# Editing a nanobody against a MarR family regulator

The target was a DNA-binding MarR family transcriptional regulator from Pseudorhizobium flavum, possibly one domain of the protein.

Target sequence: MPDDVRISGPVMLVLSALGATRNGICGNEILLTTGLDSGSLDPVLTQLERDGWVESDWEDIDPSELERPKRRLYALSDLGRSKTEQLLANLFQFAG

Starting nanobody: EVQLVESGGGLVQAGGSLRLSCVASGISSSLEIVAWYRQPPGNERDWVATINNGRTNYADSVKGRFTVSRDNAKNTLYLQMNSLEPEDTATYYCWDIIIMIWGQGTLVTVSS

This is the structural model for those sequences.
């Protein structure tokens, strides 16, 4: 069952989007992938990062080469990926 | 169990078109929210498009060229790909966002 992460529809969508790739992805891509609005996304990312399931860092790009601000990139940590797999196994076991 | 099967991939010349299909089968069909991803040779999977209750979103790189649609009667999702470019070469996967499963993938090769 879930540990200290509250599992909700928005949380599952964010875990799904982050779980689909090993690349860091920005918040806007998460919104577009999941259909969530920004008001729903920010609390979820904050919670997941606080609990160690998500990691984030700024793009490692030379700012002089960009004509735009650096973006914050998010990815599942090893813990988050493992917990997500465990959550899905437990959750669908009970769905029947 | 649920299984996703992609099809429709193949070799096509630049500027051409292909239509990919994603069919769900198994005990329960869960094509409620589905995304298409692609994995170019030697690279990570990149998001392409999502459909959620008729609402669609597209990555900038494919917007205006690719269209996702759903045939509810056939429980099938389509990815119509037009004006294909060599950079679109990849294995294309459908991803059921809710149950987090992949299909086997279908290879699209776009020659210049």

The target site comprised helical residues from G9 to A20 and E29 to T34, their adjoining loops, and the helical residues T84, L88 and F92. Numbering runs sequentially along each chain and follows no antibody scheme. All structures and outcomes were computed, and none was tested by experiment. Each round edited the best design so far, called the template.

## Round 1: I97L

In the binder's CDR3, I97 rested on target T33 and made a backbone hydrogen bond to S16. With leucine, predicted affinity rose, and the variant became the template. L97 kept both interactions and added packing against target L13, S16 and T34, while binder I33 reached L13. Moving the side-chain branch outward probably improved the fit between the helices.

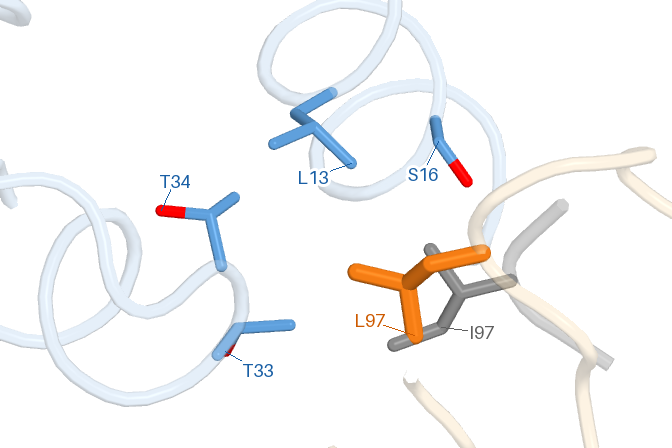
I97L is shown with the old side chain in gray, the new in orange, and target L13, S16, T33 and T34 in blue. In every panel, a dashed line is a polar contact in that particular model; the text follows the consensus of the predictions, so the two can differ.

## Round 2: T50S+N52S+W95K

In CDR2, T50 touched target T33 and hydrogen-bonded to its backbone, while N52 grazed T34 and G35. In CDR3, W95 hydrogen-bonded to target S16 and lay against S16 and A20. The variant scored far below the template and was dropped. It had no reliable pose, and this round alone could not single out a cause.

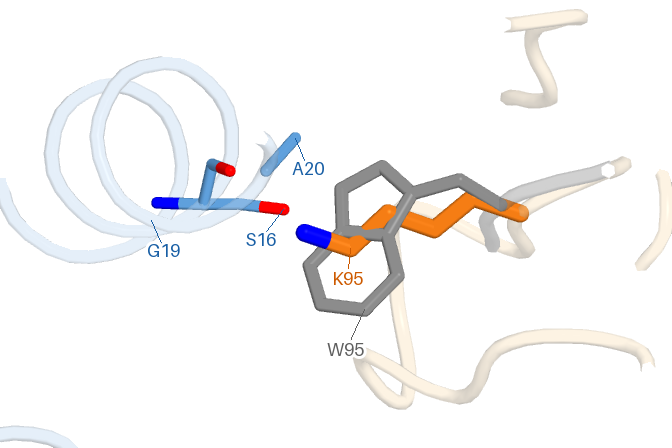
W95K is overlaid on the template's pose beside target S16, G19 and A20.

## Round 3: M100F

M100 in CDR3 nestled among target M12, L15, S16, T84 and L88. Predicted affinity held about level, so methionine stayed. Phenylalanine kept all these partners except T84, suggesting that this largely nonpolar patch accepted either large hydrophobic side chain.

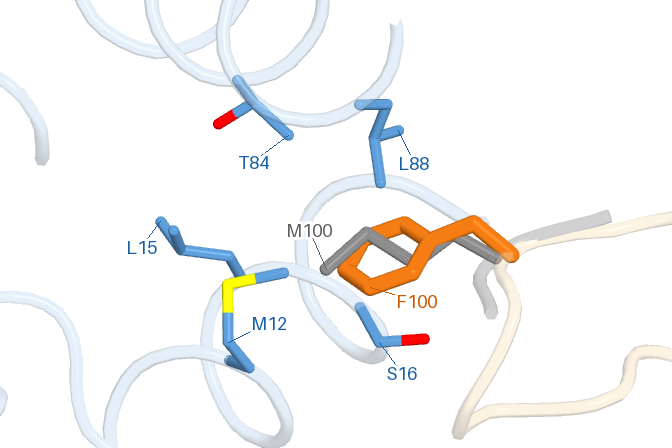
M100F appears with target M12, L15, S16, T84 and L88.

## Round 4: L97W

Binder L97 lay against target L13, S16, T33 and T34. Tryptophan was predicted to diminish binding greatly and was not kept. The model could not place the variant confidently, perhaps because the indole was too bulky for the space.

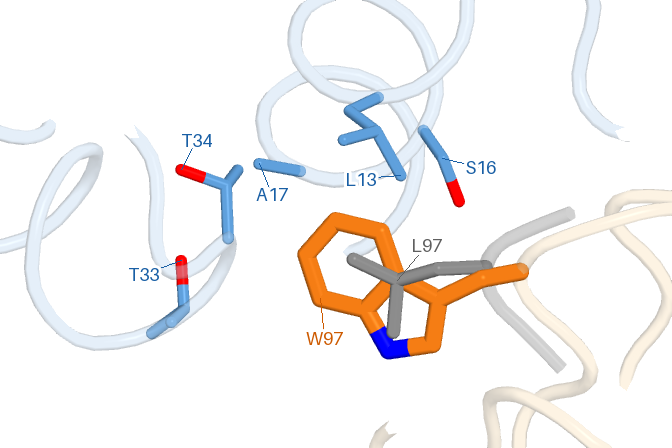
L97W is shown among target L13, S16, A17, T33 and T34.

## Round 5: T50Q+I99M

Binder T50 hydrogen-bonded to the backbone of target T33, and I99 in CDR3 only brushed L88. Predicted affinity fell sharply, leaving the template unchanged. Q50 still touched target T33 but bonded to the L32 backbone instead, and M99 reached F92. The longer glutamine may have fitted poorly, though the contacts did not explain so large a loss.

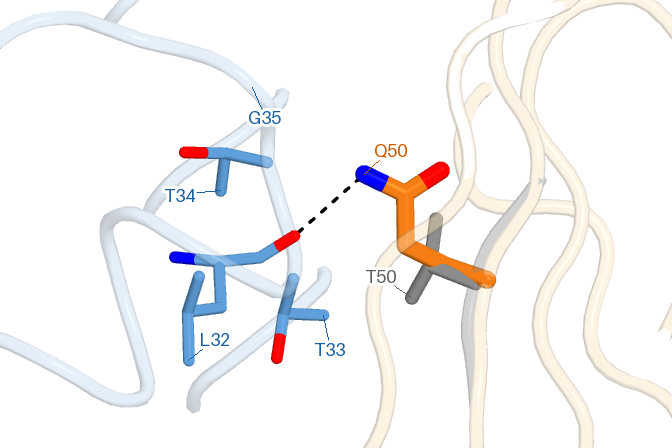
T50Q appears beside target L32, T33, T34 and G35.

## Round 6: I33K+T50I+I99Y

I33 in CDR1 leaned on target L13, while binder T50 bonded to T33 and I99 skimmed L88. By the model, this variant was far less likely to bind, and it was discarded. No dependable pose emerged. Losing the threonine hydroxyl or putting a charge beside nonpolar L13 could have contributed, as could the bulky tyrosine.

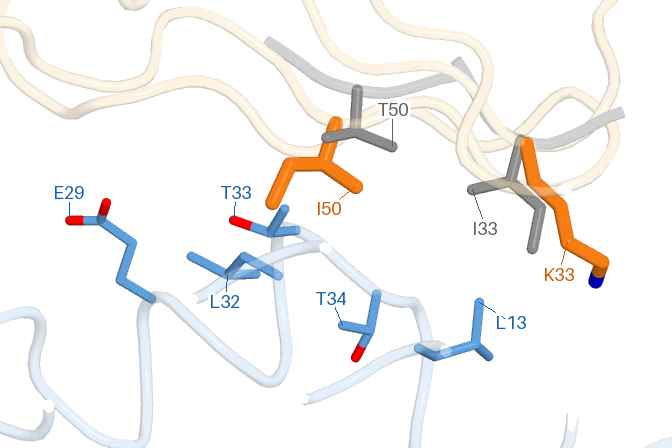
T50I and I33K are overlaid on the template's pose near target L13, E29, L32, T33 and T34.

## Round 7: I33H+G54E+M100F

Binder I33 touched target L13, G54 in CDR2 had no stable partner, and M100 occupied the patch around M12. The variant scored about even with the template, which was retained. H33 kept target L13 and added T34 and a hydrogen bond to the T33 backbone, while E54 found no partner. However, binder T50 lost its bond to T33, L97 lost T34, and F100 lacked T84, so gains and losses may have cancelled.

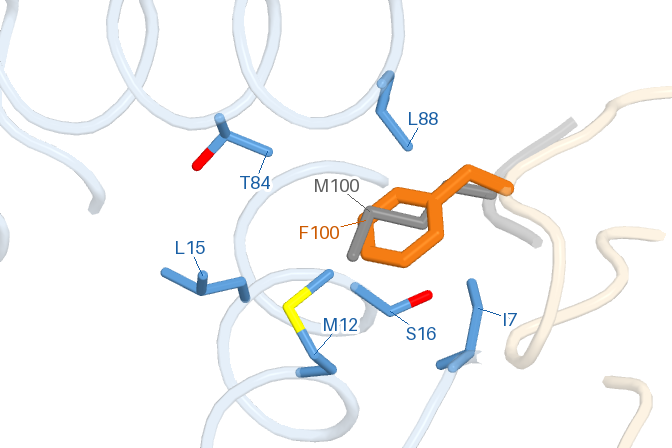
M100F is drawn with target I7, M12, L15, S16, T84 and L88.

## Round 8: N57F+M100F

N57 in CDR2 touched target L32 and hydrogen-bonded to its backbone, while binder M100 sat in its nonpolar patch. The pair was predicted to diminish binding and was dropped. F57 kept the packing without the bond, and F100 again lost target T84. Since M100F alone had been neutral, the missing bond was the likelier cause.

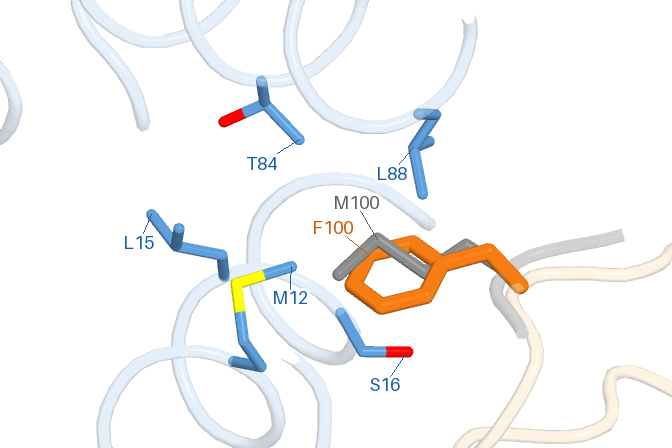
M100F is seen against target M12, L15, S16, T84 and L88.

## Round 9: L97R+I98T+I101T

Binder L97 bridged target L13, S16, T33 and T34, whereas its CDR3 neighbours I98 and I101 made no lasting contact. Predicted affinity fell steeply, and the template stood. The pose was uncertain. Burying arginine's charge in leucine's place was a plausible cost, but the threonines could also have mattered.

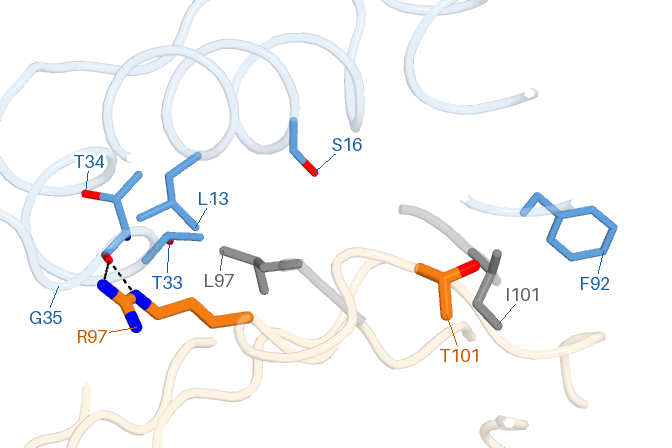
L97R and I101T appear with target L13, S16, T33, T34, G35 and F92.

## Round 10: S29A+I33H+M100F

S29 in CDR1 had no regular partner, binder I33 met target L13, and M100 covered the M12 patch. Predicted binding hardly moved, so the edits were not adopted. Neither A29 nor H33 made steady contact, and L97 lost target T34. F100 retained all of methionine's partners, perhaps helping to preserve the fit.

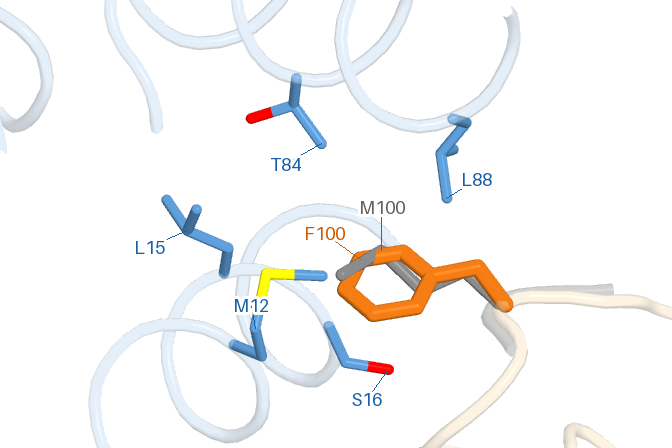
Target M12, L15, S16, T84 and L88 are shown around M100F.

## Round 11: D96E

D96 in CDR3 made only glancing contact with target S16. Glutamate scored about the same, and aspartate stayed. E96 had no consistent partner, so this charge-preserving edit probably lay outside the working interface.

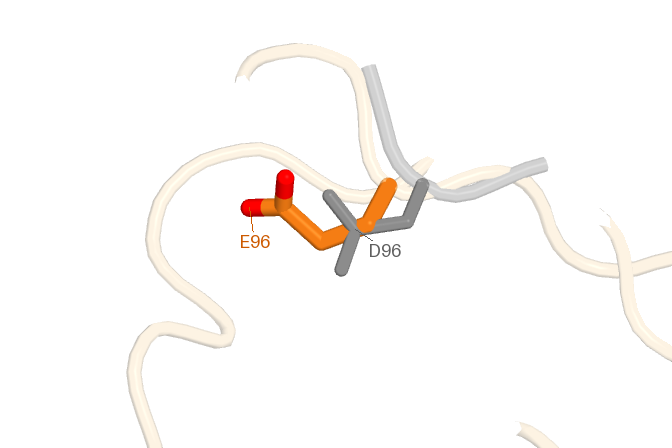
D96E is shown with no target residue near enough to draw.

## Round 12: I33H+W95Q+L97Y

Binder I33 contacted target L13, W95 engaged S16 and A20, and L97 sat between the helices bearing L13 and T33. The combination scored far below the template and was set aside. It gave no trustworthy pose. Crowding by tyrosine would echo L97W, although that effect was not isolated.

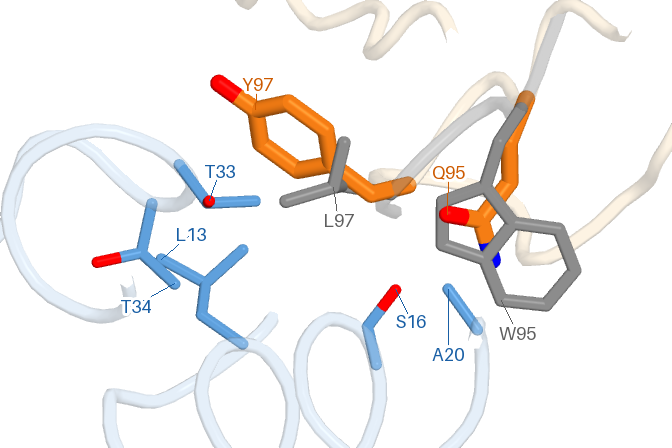
L97Y and W95Q are overlaid on the template's pose with target L13, S16, A20, T33 and T34.

## Round 13: N57R

Binder N57 held target L32 through packing and a bond to its backbone. Arginine made the design less likely to bind, by the model, and was rejected. Like phenylalanine, it kept only the packing, which supported a role for asparagine's short, well-placed amide.

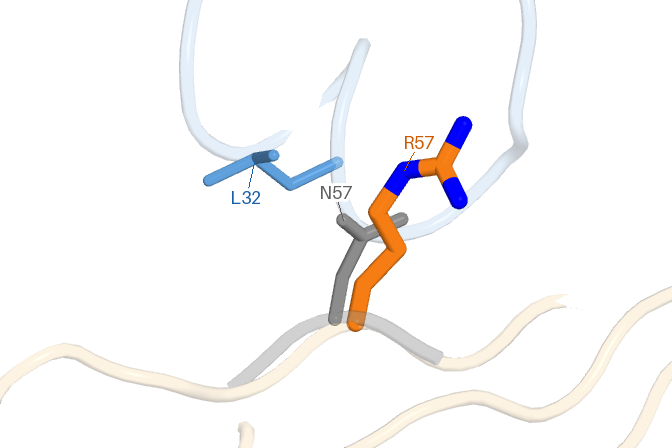
N57R appears next to target L32.

## Round 14: T50S+N52S

Binder T50 bonded to the backbone of target T33, and N52 lightly touched T34 and G35. Predicted affinity rose, and both serines entered the template. S50 now bonded to the backbone of target L32, and S52 and N53 to that of G35. Binder I33 gained target T34, and L97 gained A17. The smaller side chains probably let CDR2 settle closer. This also implicated W95K, the only additional edit, in the round 2 loss.

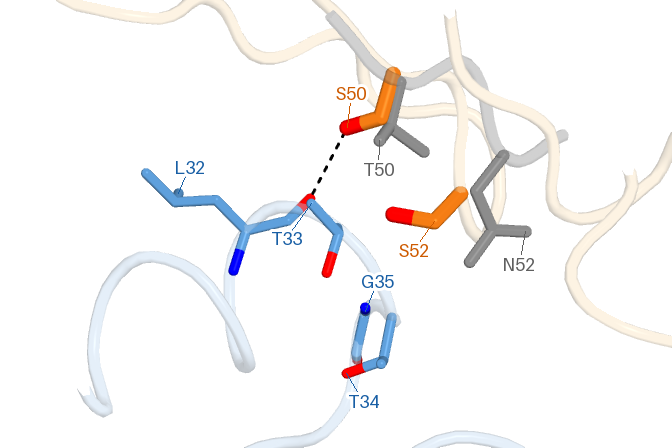
N52S and T50S are shown along target L32, T33, T34 and G35.

## Round 15: I33H+W95K+I99L

Binder I33 touched target L13 and T34, W95 bonded to S16 and covered S16 and A20, and I99 grazed L88. Together the edits were predicted to boost binding, and all were carried forward.

K95 kept the bonds to the side chain and backbone of target S16 but lost tryptophan's packing. H33 touched target L13, and L99 brushed L88 and F92. Binder S50 shifted from target L32 to T33, and E44 gained a bond to T21, while binder R45 and D46 lost bonds to T21 and N23. This design differed from round 2 only by I33H+I99L, so one or both apparently made lysine acceptable. The contacts did not reveal how.

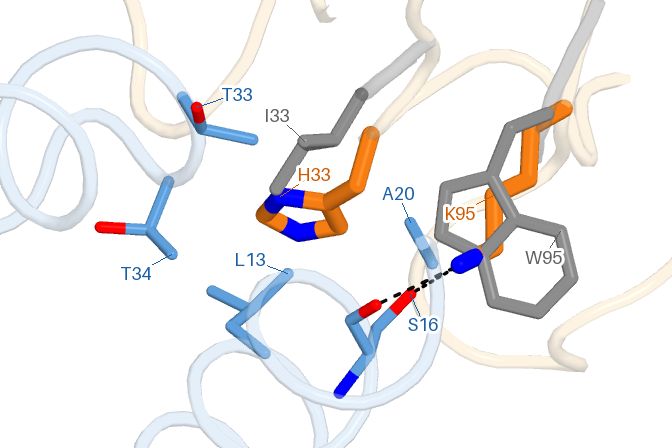
W95K and I33H appear with target L13, S16, A20, T33 and T34.

## Round 16: M100V

Binder M100 spanned target M12, L15, S16, T84 and L88. With valine, predicted affinity fell a long way, so methionine remained. V100 reached only L88, binder E44 lost its bond to target T21, and L97 lost its packing against S16. Valine was probably too short to fill the patch.

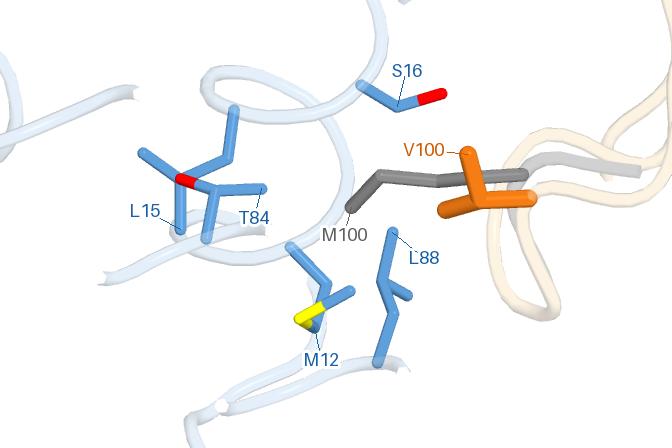
M100V is drawn beside target M12, L15, S16, T84 and L88.

## The final design

The best design came from round 15 and carried I33H+T50S+N52S+W95K+I97L+I99L. It scored far above the start, with a confidently predicted interface.

Final sequence: EVQLVESGGGLVQAGGSLRLSCVASGISSSLEHVAWYRQPPGNERDWVASISNGRTNYADSVKGRFTVSRDNAKNTLYLQMNSLEPEDTATYYCKDLILMIWGQGTLVTVSS

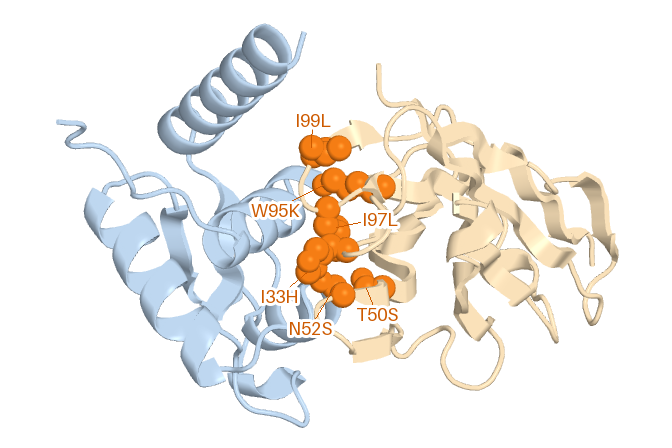
The whole final complex shows the target in pale blue, the binder in pale orange, and side chains changed from the start as orange spheres.

## What this target wants

In CDR3, the predictions favored leucine at 97 against target L13 and S16, and methionine or phenylalanine at 100 against M12, L15 and L88. Binder position 95 hydrogen-bonded to target S16 as tryptophan or lysine, though lysine was favored only alongside I33H+I99L.

In CDR2, they favored small polar residues facing the target backbone: serines at 50 and 52, tested together, and asparagine at 57. In the final model these bonded to target T33, T34 and L32 respectively, with binder N53 and R55 bonding to T34 and G35. The unedited framework added Y37 and W102 on target A20, E44 on the T21 loop, and W47 on E29, L32 and T33.

The predictions disfavored tryptophan at binder position 97, valine at 100, and replacements at 57 that gave up its hydrogen bond. Arginine or tyrosine at 97 and glutamine or isoleucine at 50 also looked unfavorable, but were tried only in combination with other edits.